User: A methionine on an otherwise highly charged helix marks this site on a metal-sulfur cluster assembly factor from Gemmatimonadota.

The target is: MPHASGGRDRWSEPLPERPDDGDAALRAALDEVLDPELPISVMELGLVYGVAFRDGTASVDLTFTATACPCMDFIKQDVRDRIAMEPWVNSVEINEVWDPPWTTARISEAGRGKLKALGVGA

The starting nanobody is: QVQLQESGGGLVQAGGSLRLSCTTSGFTSSLSVLSWFRQAPGEEREFVGRILRRDGATRYADSVKGRFTISRDNAKNTFYLQMNSLKTEDTAVYYCAAFDRSTGQWYWGQGTQVTVSS

In silico complex, binder last:
Amino acid sequence: MPHASGGRDRWSEPLPERPDDGDAALRAALDEVLDPELPISVMELGLVYGVAFRDGTASVDLTFTATACPCMDFIKQDVRDRIAMEPWVNSVEINEVWDPPWTTARISEAGRGKLKALGVGA
Amino acid sequence: QVQLQESGGGLVQAGGSLRLSCTTSGFTSSLSVLSWFRQAPGEEREFVGRILRRDGATRYADSVKGRFTISRDNAKNTFYLQMNSLKTEDTAVYYCAAFDRSTGQWYWGQGTQVTVSS
């Protein structure tokens, strides 16, 4: 019944197959979203400041290493796509967050290991 | 605006096959995930399956795995639901939907009736 503008109203209620811990499921999904240039996930790079799943909406707080970088749009789009593949998610909201500023201290141990294996300094 | 139109619904005998089509029009370049849902009378909407337009990765509801297949033809802005080994419990109105990766919003079609008789 698609007569609501933008379609959000039709699908605002959570789907019946929601996982027990929606936030954990979102973090696992995000660990499959890779940097455009490196085979390292946005989770491993420390770009995800937060996730929340509420009332069918997945909300992701993303940061980036530089403002106005063209890669920001690609990462946001890939995050939206990966999360939209989850059948229990009705809509995806991306929030840019810049405080606190990202530093290399946020890169996970796994991410540092991958950077070292590629010959890239963390 | 983005519009979706389903076609191919109808009456089919149990054990038979049917192929549904969903044609997308308007500004379709950012439509990245294509999905089918269904709704039987008196029931809540049920997810059927999804396909990521970029690489063809799919996900299906357990109730249709092995029987239904989603495919797409990006050149025609059309995607499909091939339904095989149909059962009477597959009777429903089938809706296509497309996710706009630039906004995080879904667009829906009007639905097409599929009736599976025994």

How do they meet?

Expert: All structures and outcomes here are computed, with none measured in an experiment. Numbering is sequential along each chain rather than by an antibody scheme.

The nanobody's CDR loops gather on the target helix bearing Gln77, Asp78, Arg80, Asp81, Arg82, Ala84 and that methionine, Met85. Its framework lies against the target's Trp11 and Pro87.

User: What does isoleucine in place of Thr103 do in the binder's CDR3?

Expert: The threonine only grazes target Arg80 and Val92. This candidate scores above the start and becomes the running best. Isoleucine touches the same pair just as lightly, but binder Trp106 now rests on target Ala84, so the benefit may be indirect.

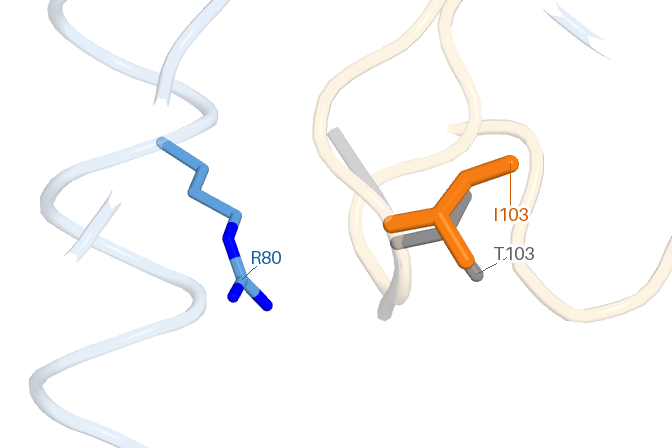
Isoleucine (orange) in place of Thr103 (gray), with target Arg80 in blue. In every panel, a dashed line is a polar contact in that particular model; a bond that most other predictions lack is treated as absent in the text.

User: And leucine in place of Phe99?

Expert: This CDR3 ring lies against target Arg80, Ala84 and Val92. The replacement is predicted to destabilize the complex greatly, so phenylalanine stays. No reliable pose emerges, though leucine is plausibly too small to cover that surface.

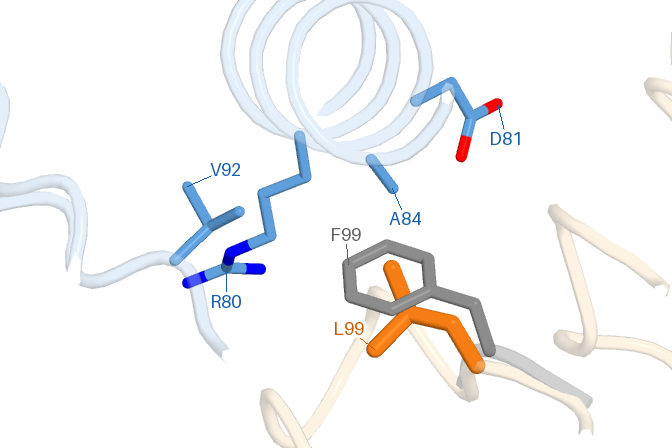
Leucine in place of Phe99, overlaid on the earlier pose, with target Arg80, Asp81, Ala84 and Val92.

User: What about leucine in place of Ile103?

Expert: Isoleucine brushes target Arg80 and Val92. Leucine scores below it and is dropped. It grazes only Arg80; elsewhere, binder Tyr95 leaves target Trp11 and binder Arg59 moves away from target Arg82. Branching near the backbone, which isoleucine and threonine share, may suit this loop better.

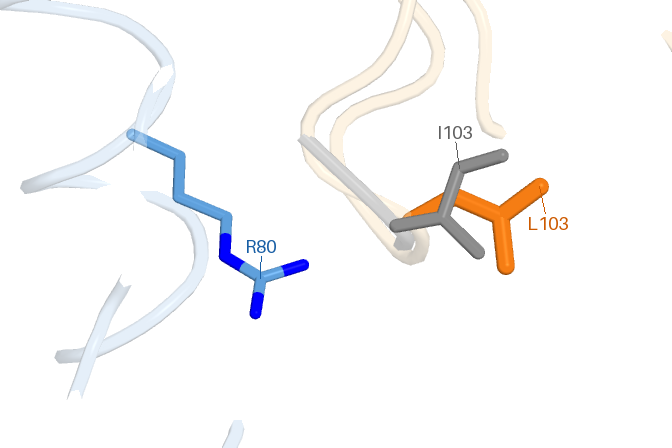
Leucine in place of Ile103, beside target Arg80.

User: How does threonine in place of Arg53 fare?

Expert: This CDR2 arginine has no lasting contact with the target. The candidate is expected to be a far weaker binder, so arginine remains. It cannot be placed with confidence, and the contacts do not explain the loss.

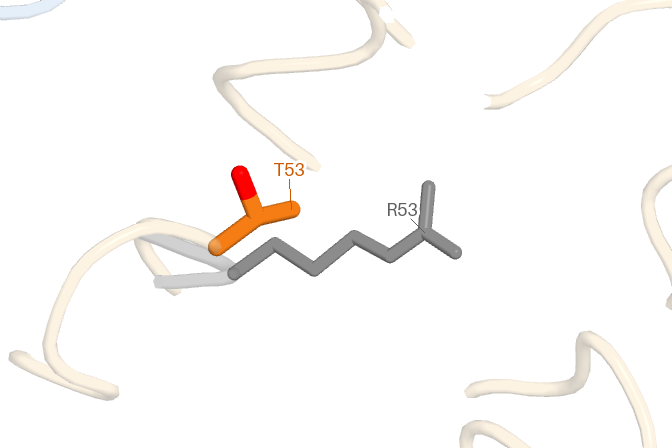
Threonine in place of Arg53, overlaid on the earlier pose, with no target residue near enough to draw.

User: And arginine in place of Ser32, in CDR1?

Expert: The serine hydrogen-bonds to target Asp81. Arginine scores far below the running best and is not kept. Its pose is uncertain, but a long side chain may lack room here, however well its charge complements the aspartate.

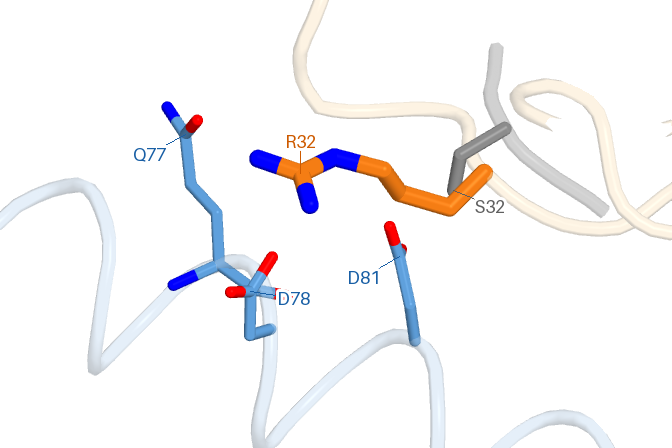
Arginine in place of Ser32, overlaid on the earlier pose, with target Gln77, Asp78 and Asp81.

User: What happens with threonine in place of Arg101?

Expert: This CDR3 arginine lies against the target's Gln77 and Asp81, forms salt bridges with Asp78 and Asp81, and hydrogen-bonds through its backbone to Arg80. The replacement is predicted to stabilize the complex and is carried forward. Threonine keeps the Gln77 contact and the backbone bond, and hydrogen-bonds to Asp81. Binder Arg54 picks up a salt bridge with Asp81, which may make the bulky arginine at 101 dispensable.

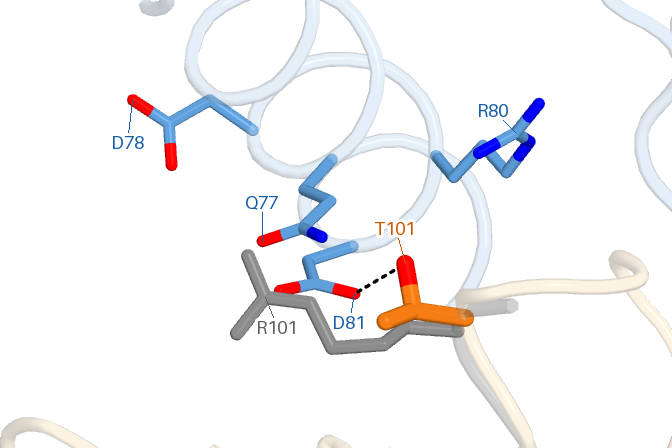
Threonine in place of Arg101, with target Gln77, Asp78, Arg80 and Asp81.

User: What of phenylalanine in place of Thr58, together with serine in place of Thr101?

Expert: Thr58, in CDR2, skims target Met85, while Thr101 meets target Gln77, Arg80 and Asp81. The pair scores above the running best, and both are kept. In a shifted pose, phenylalanine still only skims Met85, and serine retains Gln77 and Arg80 but loses the Asp81 bond. Binder Ser102 gains a backbone hydrogen bond to Arg80. That may help, but neither replacement can be credited alone.

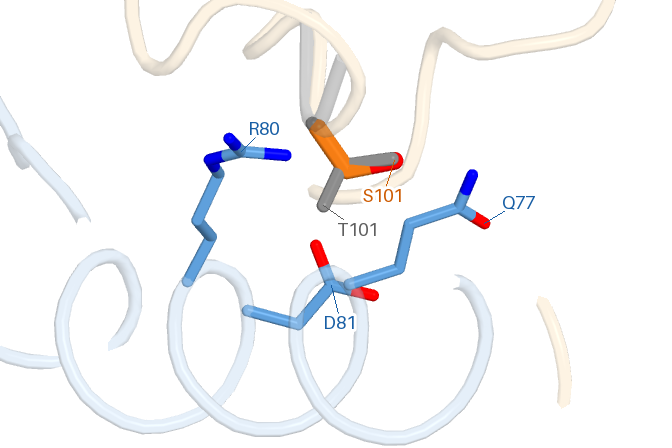
Serine in place of Thr101, with the old binder overlaid on the new pose, near target Gln77, Arg80 and Asp81.

User: And glycine in place of Ser101?

Expert: Serine rests on target Gln77, its backbone bonded to target Arg80. The glycine candidate is expected to be a stronger binder and becomes the running best. The pose moves, the Gln77 contact goes, and binder Arg50 loses its hydrogen bond to the backbone of target Glu86. The Arg80 bond survives, suggesting that backbone placement matters more here than a side chain.

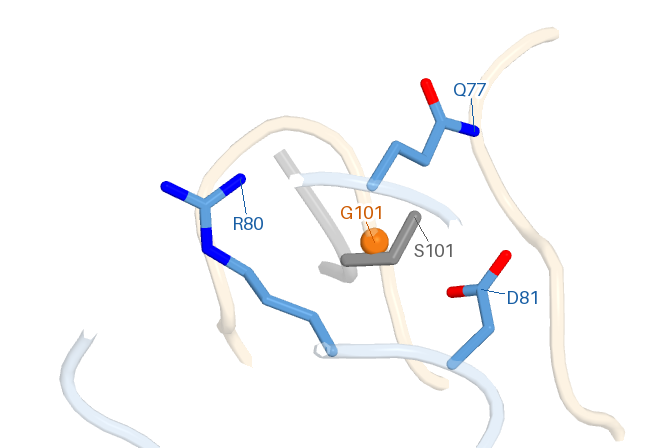
Glycine in place of Ser101, with target Gln77, Arg80 and Asp81.

User: What does leucine in place of Ile51 do?

Expert: This CDR2 residue hardly reaches target Met85. The candidate scores about level with the running best, so isoleucine stays. The pose shifts and binder Arg50 regains its bond to target Glu86, but leucine is equally peripheral, probably serving as a like-sized substitute.

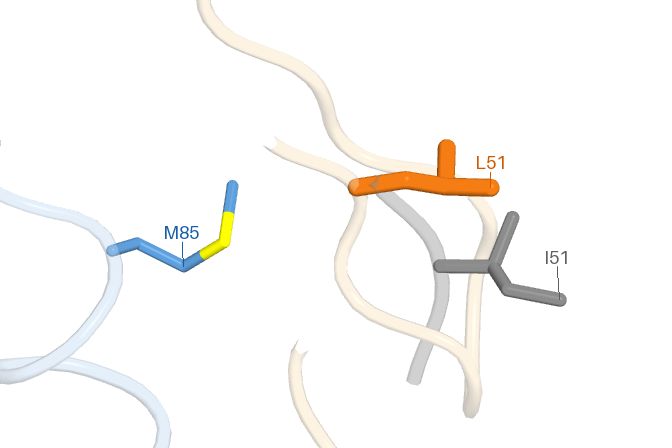
Leucine in place of Ile51, near target Met85.

User: And next door, arginine in place of Leu52?

Expert: Leucine sits against target Asp81 and Met85. Arginine is predicted to stabilize the complex and joins the running best. It holds Met85 in an altered pose, and binder Tyr95 settles onto target Trp11. Arginine also approaches the like charge of target Arg82, a cost that the helix's acidic residues may offset.

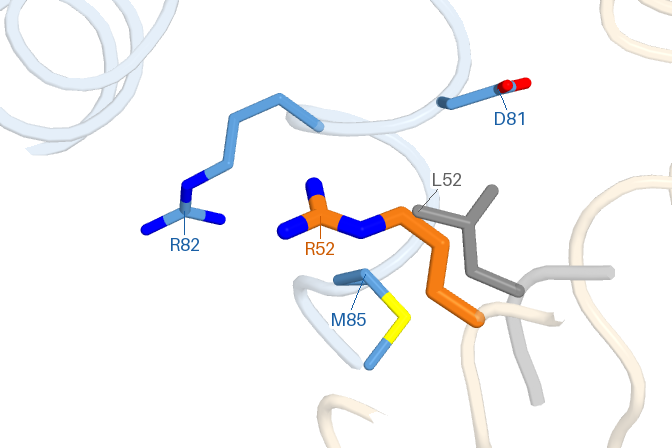
Arginine in place of Leu52, with target Asp81, Arg82 and Met85.

User: How about threonine in place of Ser32?

Expert: Serine supplies a hydrogen bond to target Asp81. Predicted binding is essentially unchanged, and serine is retained. Threonine keeps the bond and adds packing against Asp81 as the pose adjusts, so a small hydroxyl side chain seems sufficient.

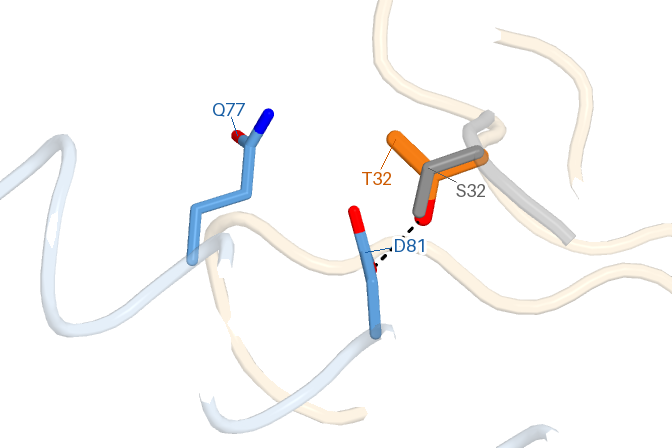
Threonine in place of Ser32, with target Gln77 and Asp81.

User: What does threonine in place of Ile103 do in this background?

Expert: Isoleucine now brushes only target Arg80. The reversion scores about the same, leaving the running best as it is. Threonine makes the same light touch, while binder Tyr95 leaves target Trp11. Isoleucine's earlier advantage apparently depends on the rest of the design.

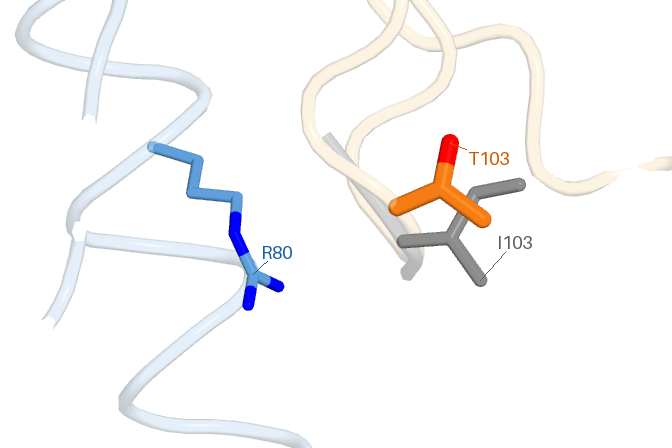
Threonine in place of Ile103, beside target Arg80.

User: And tryptophan in place of Ile51?

Expert: Isoleucine just grazes target Met85. Tryptophan scores far below it and is discarded. The ring finds no stable target contact, and the binder repositions. New contacts form, including a backbone hydrogen bond between binder Gly104 and target Val92, but binder Phe47 loses target Pro87 and binder Arg50 loses target Ala84. The added bulk may distort CDR2.

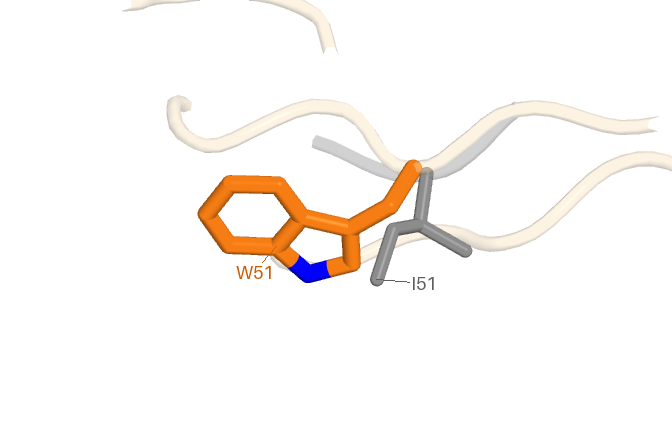
Tryptophan in place of Ile51, with the old binder overlaid on the new pose and no target residue near enough to draw.

User: What about tyrosine in place of Arg52?

Expert: Arginine lies on target Met85, close to target Arg82. A much weaker binder is expected, so arginine stays. Tyrosine packs against Asp81 and Met85, as leucine does. Binder Arg50 and Arg54 regain bonds to target Glu86 and Asp81 respectively, while binder Tyr95 loses target Trp11. With both neutral residues behind arginine, a flexible positive side chain may suit this spot, though the contacts alone do not show why.

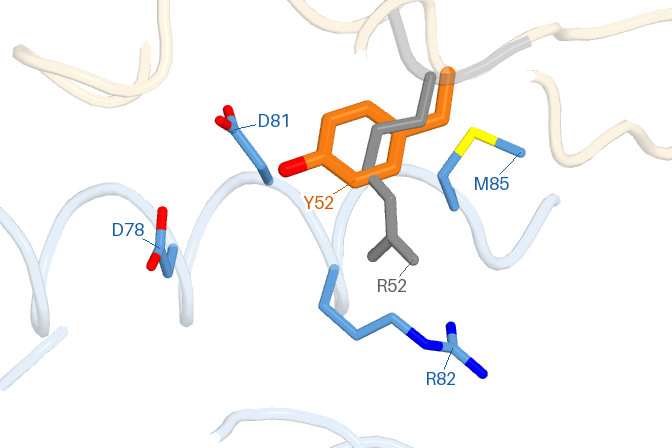
Tyrosine in place of Arg52, with target Asp78, Asp81, Arg82 and Met85.

User: How does methionine in place of Ala57 compare?

Expert: This CDR2 alanine makes only glancing contact with target Met85. The candidate scores on a par with the running best and is not adopted. Methionine presses against target Arg82 and Met85, but the pose shifts and binder Tyr95 comes off target Trp11, perhaps cancelling the gain.

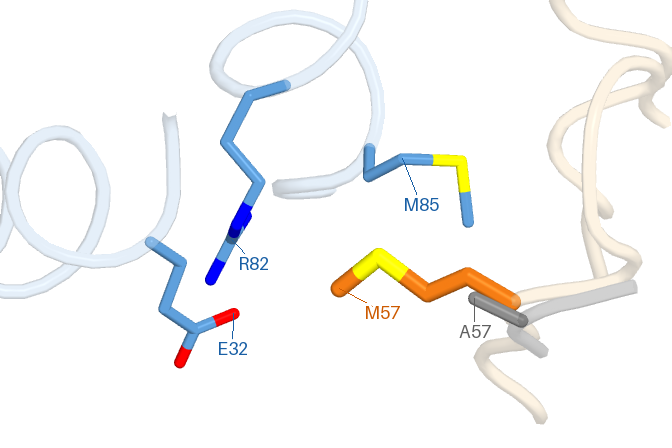
Methionine in place of Ala57, with target Glu32, Arg82 and Met85.

User: And glutamine in place of Gly101?

Expert: Glycine offers just its backbone bond to target Arg80. The replacement is predicted to destabilize the complex, so glycine remains. Glutamine keeps that bond, hydrogen-bonds to target Gln77 and lies against Gln77 and Asp81. The shifted pose adds contacts with target Glu86 and Val92 but parts binder Val33 from Asp81. As with arginine, a long side chain here may hinder the loop's seating.

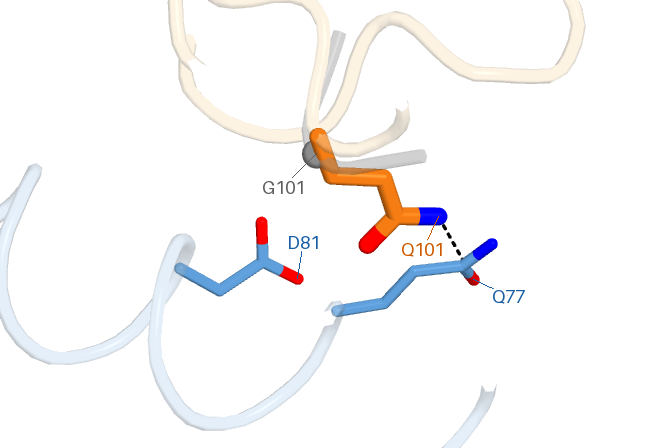
Glutamine in place of Gly101, with target Gln77 and Asp81.

User: Which candidate ranks highest overall?

Expert: The one with arginine in place of Leu52, phenylalanine in place of Thr58, glycine in place of Arg101 and isoleucine in place of Thr103. It scores far above the start, and its interface is confidently predicted.

Its sequence is: QVQLQESGGGLVQAGGSLRLSCTTSGFTSSLSVLSWFRQAPGEEREFVGRIRRRDGAFRYADSVKGRFTISRDNAKNTFYLQMNSLKTEDTAVYYCAAFDGSIGQWYWGQGTQVTVSS

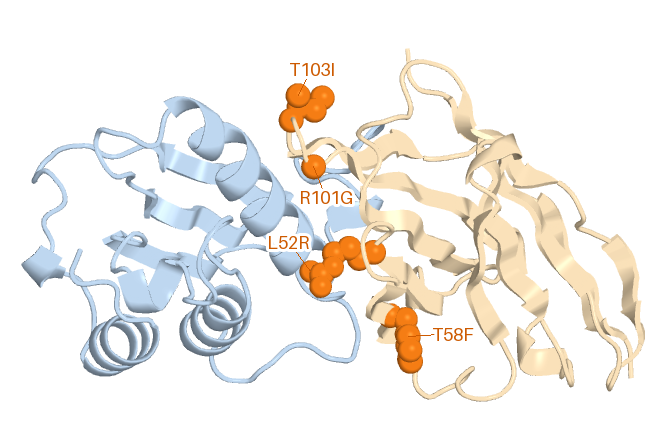
The whole complex, with the target pale blue, the binder pale orange and side chains that differ from the start as orange spheres.

User: What does this target want from a binder?

Expert: The predictions favor a close fit along the charged helix. On the binder, that means an aromatic ring at 99 over target Arg80 and Ala84, a small hydroxyl at 32 for target Asp81, and glycine at 101, whose backbone joins that of Ser102 in holding target Arg80. Arginine is preferred at 52, where it surrounds target Met85 along with binder Val33 and Arg50.

Around that core, binder Arg54 and Arg59 pair with target Asp78 and Glu86. The framework's Phe37, Arg45, Tyr95 and Trp108 enclose target Trp11, and its Phe47 covers target Pro87, although no candidate tests these positions.

The predictions disfavor long side chains at binder positions 32 and 101, tryptophan at 51, tyrosine at 52, and leucine at 99 or 103. They also favor keeping binder Arg53 despite its lack of steady contact, and they do not reliably reward extra contacts when the pose has to move to make them.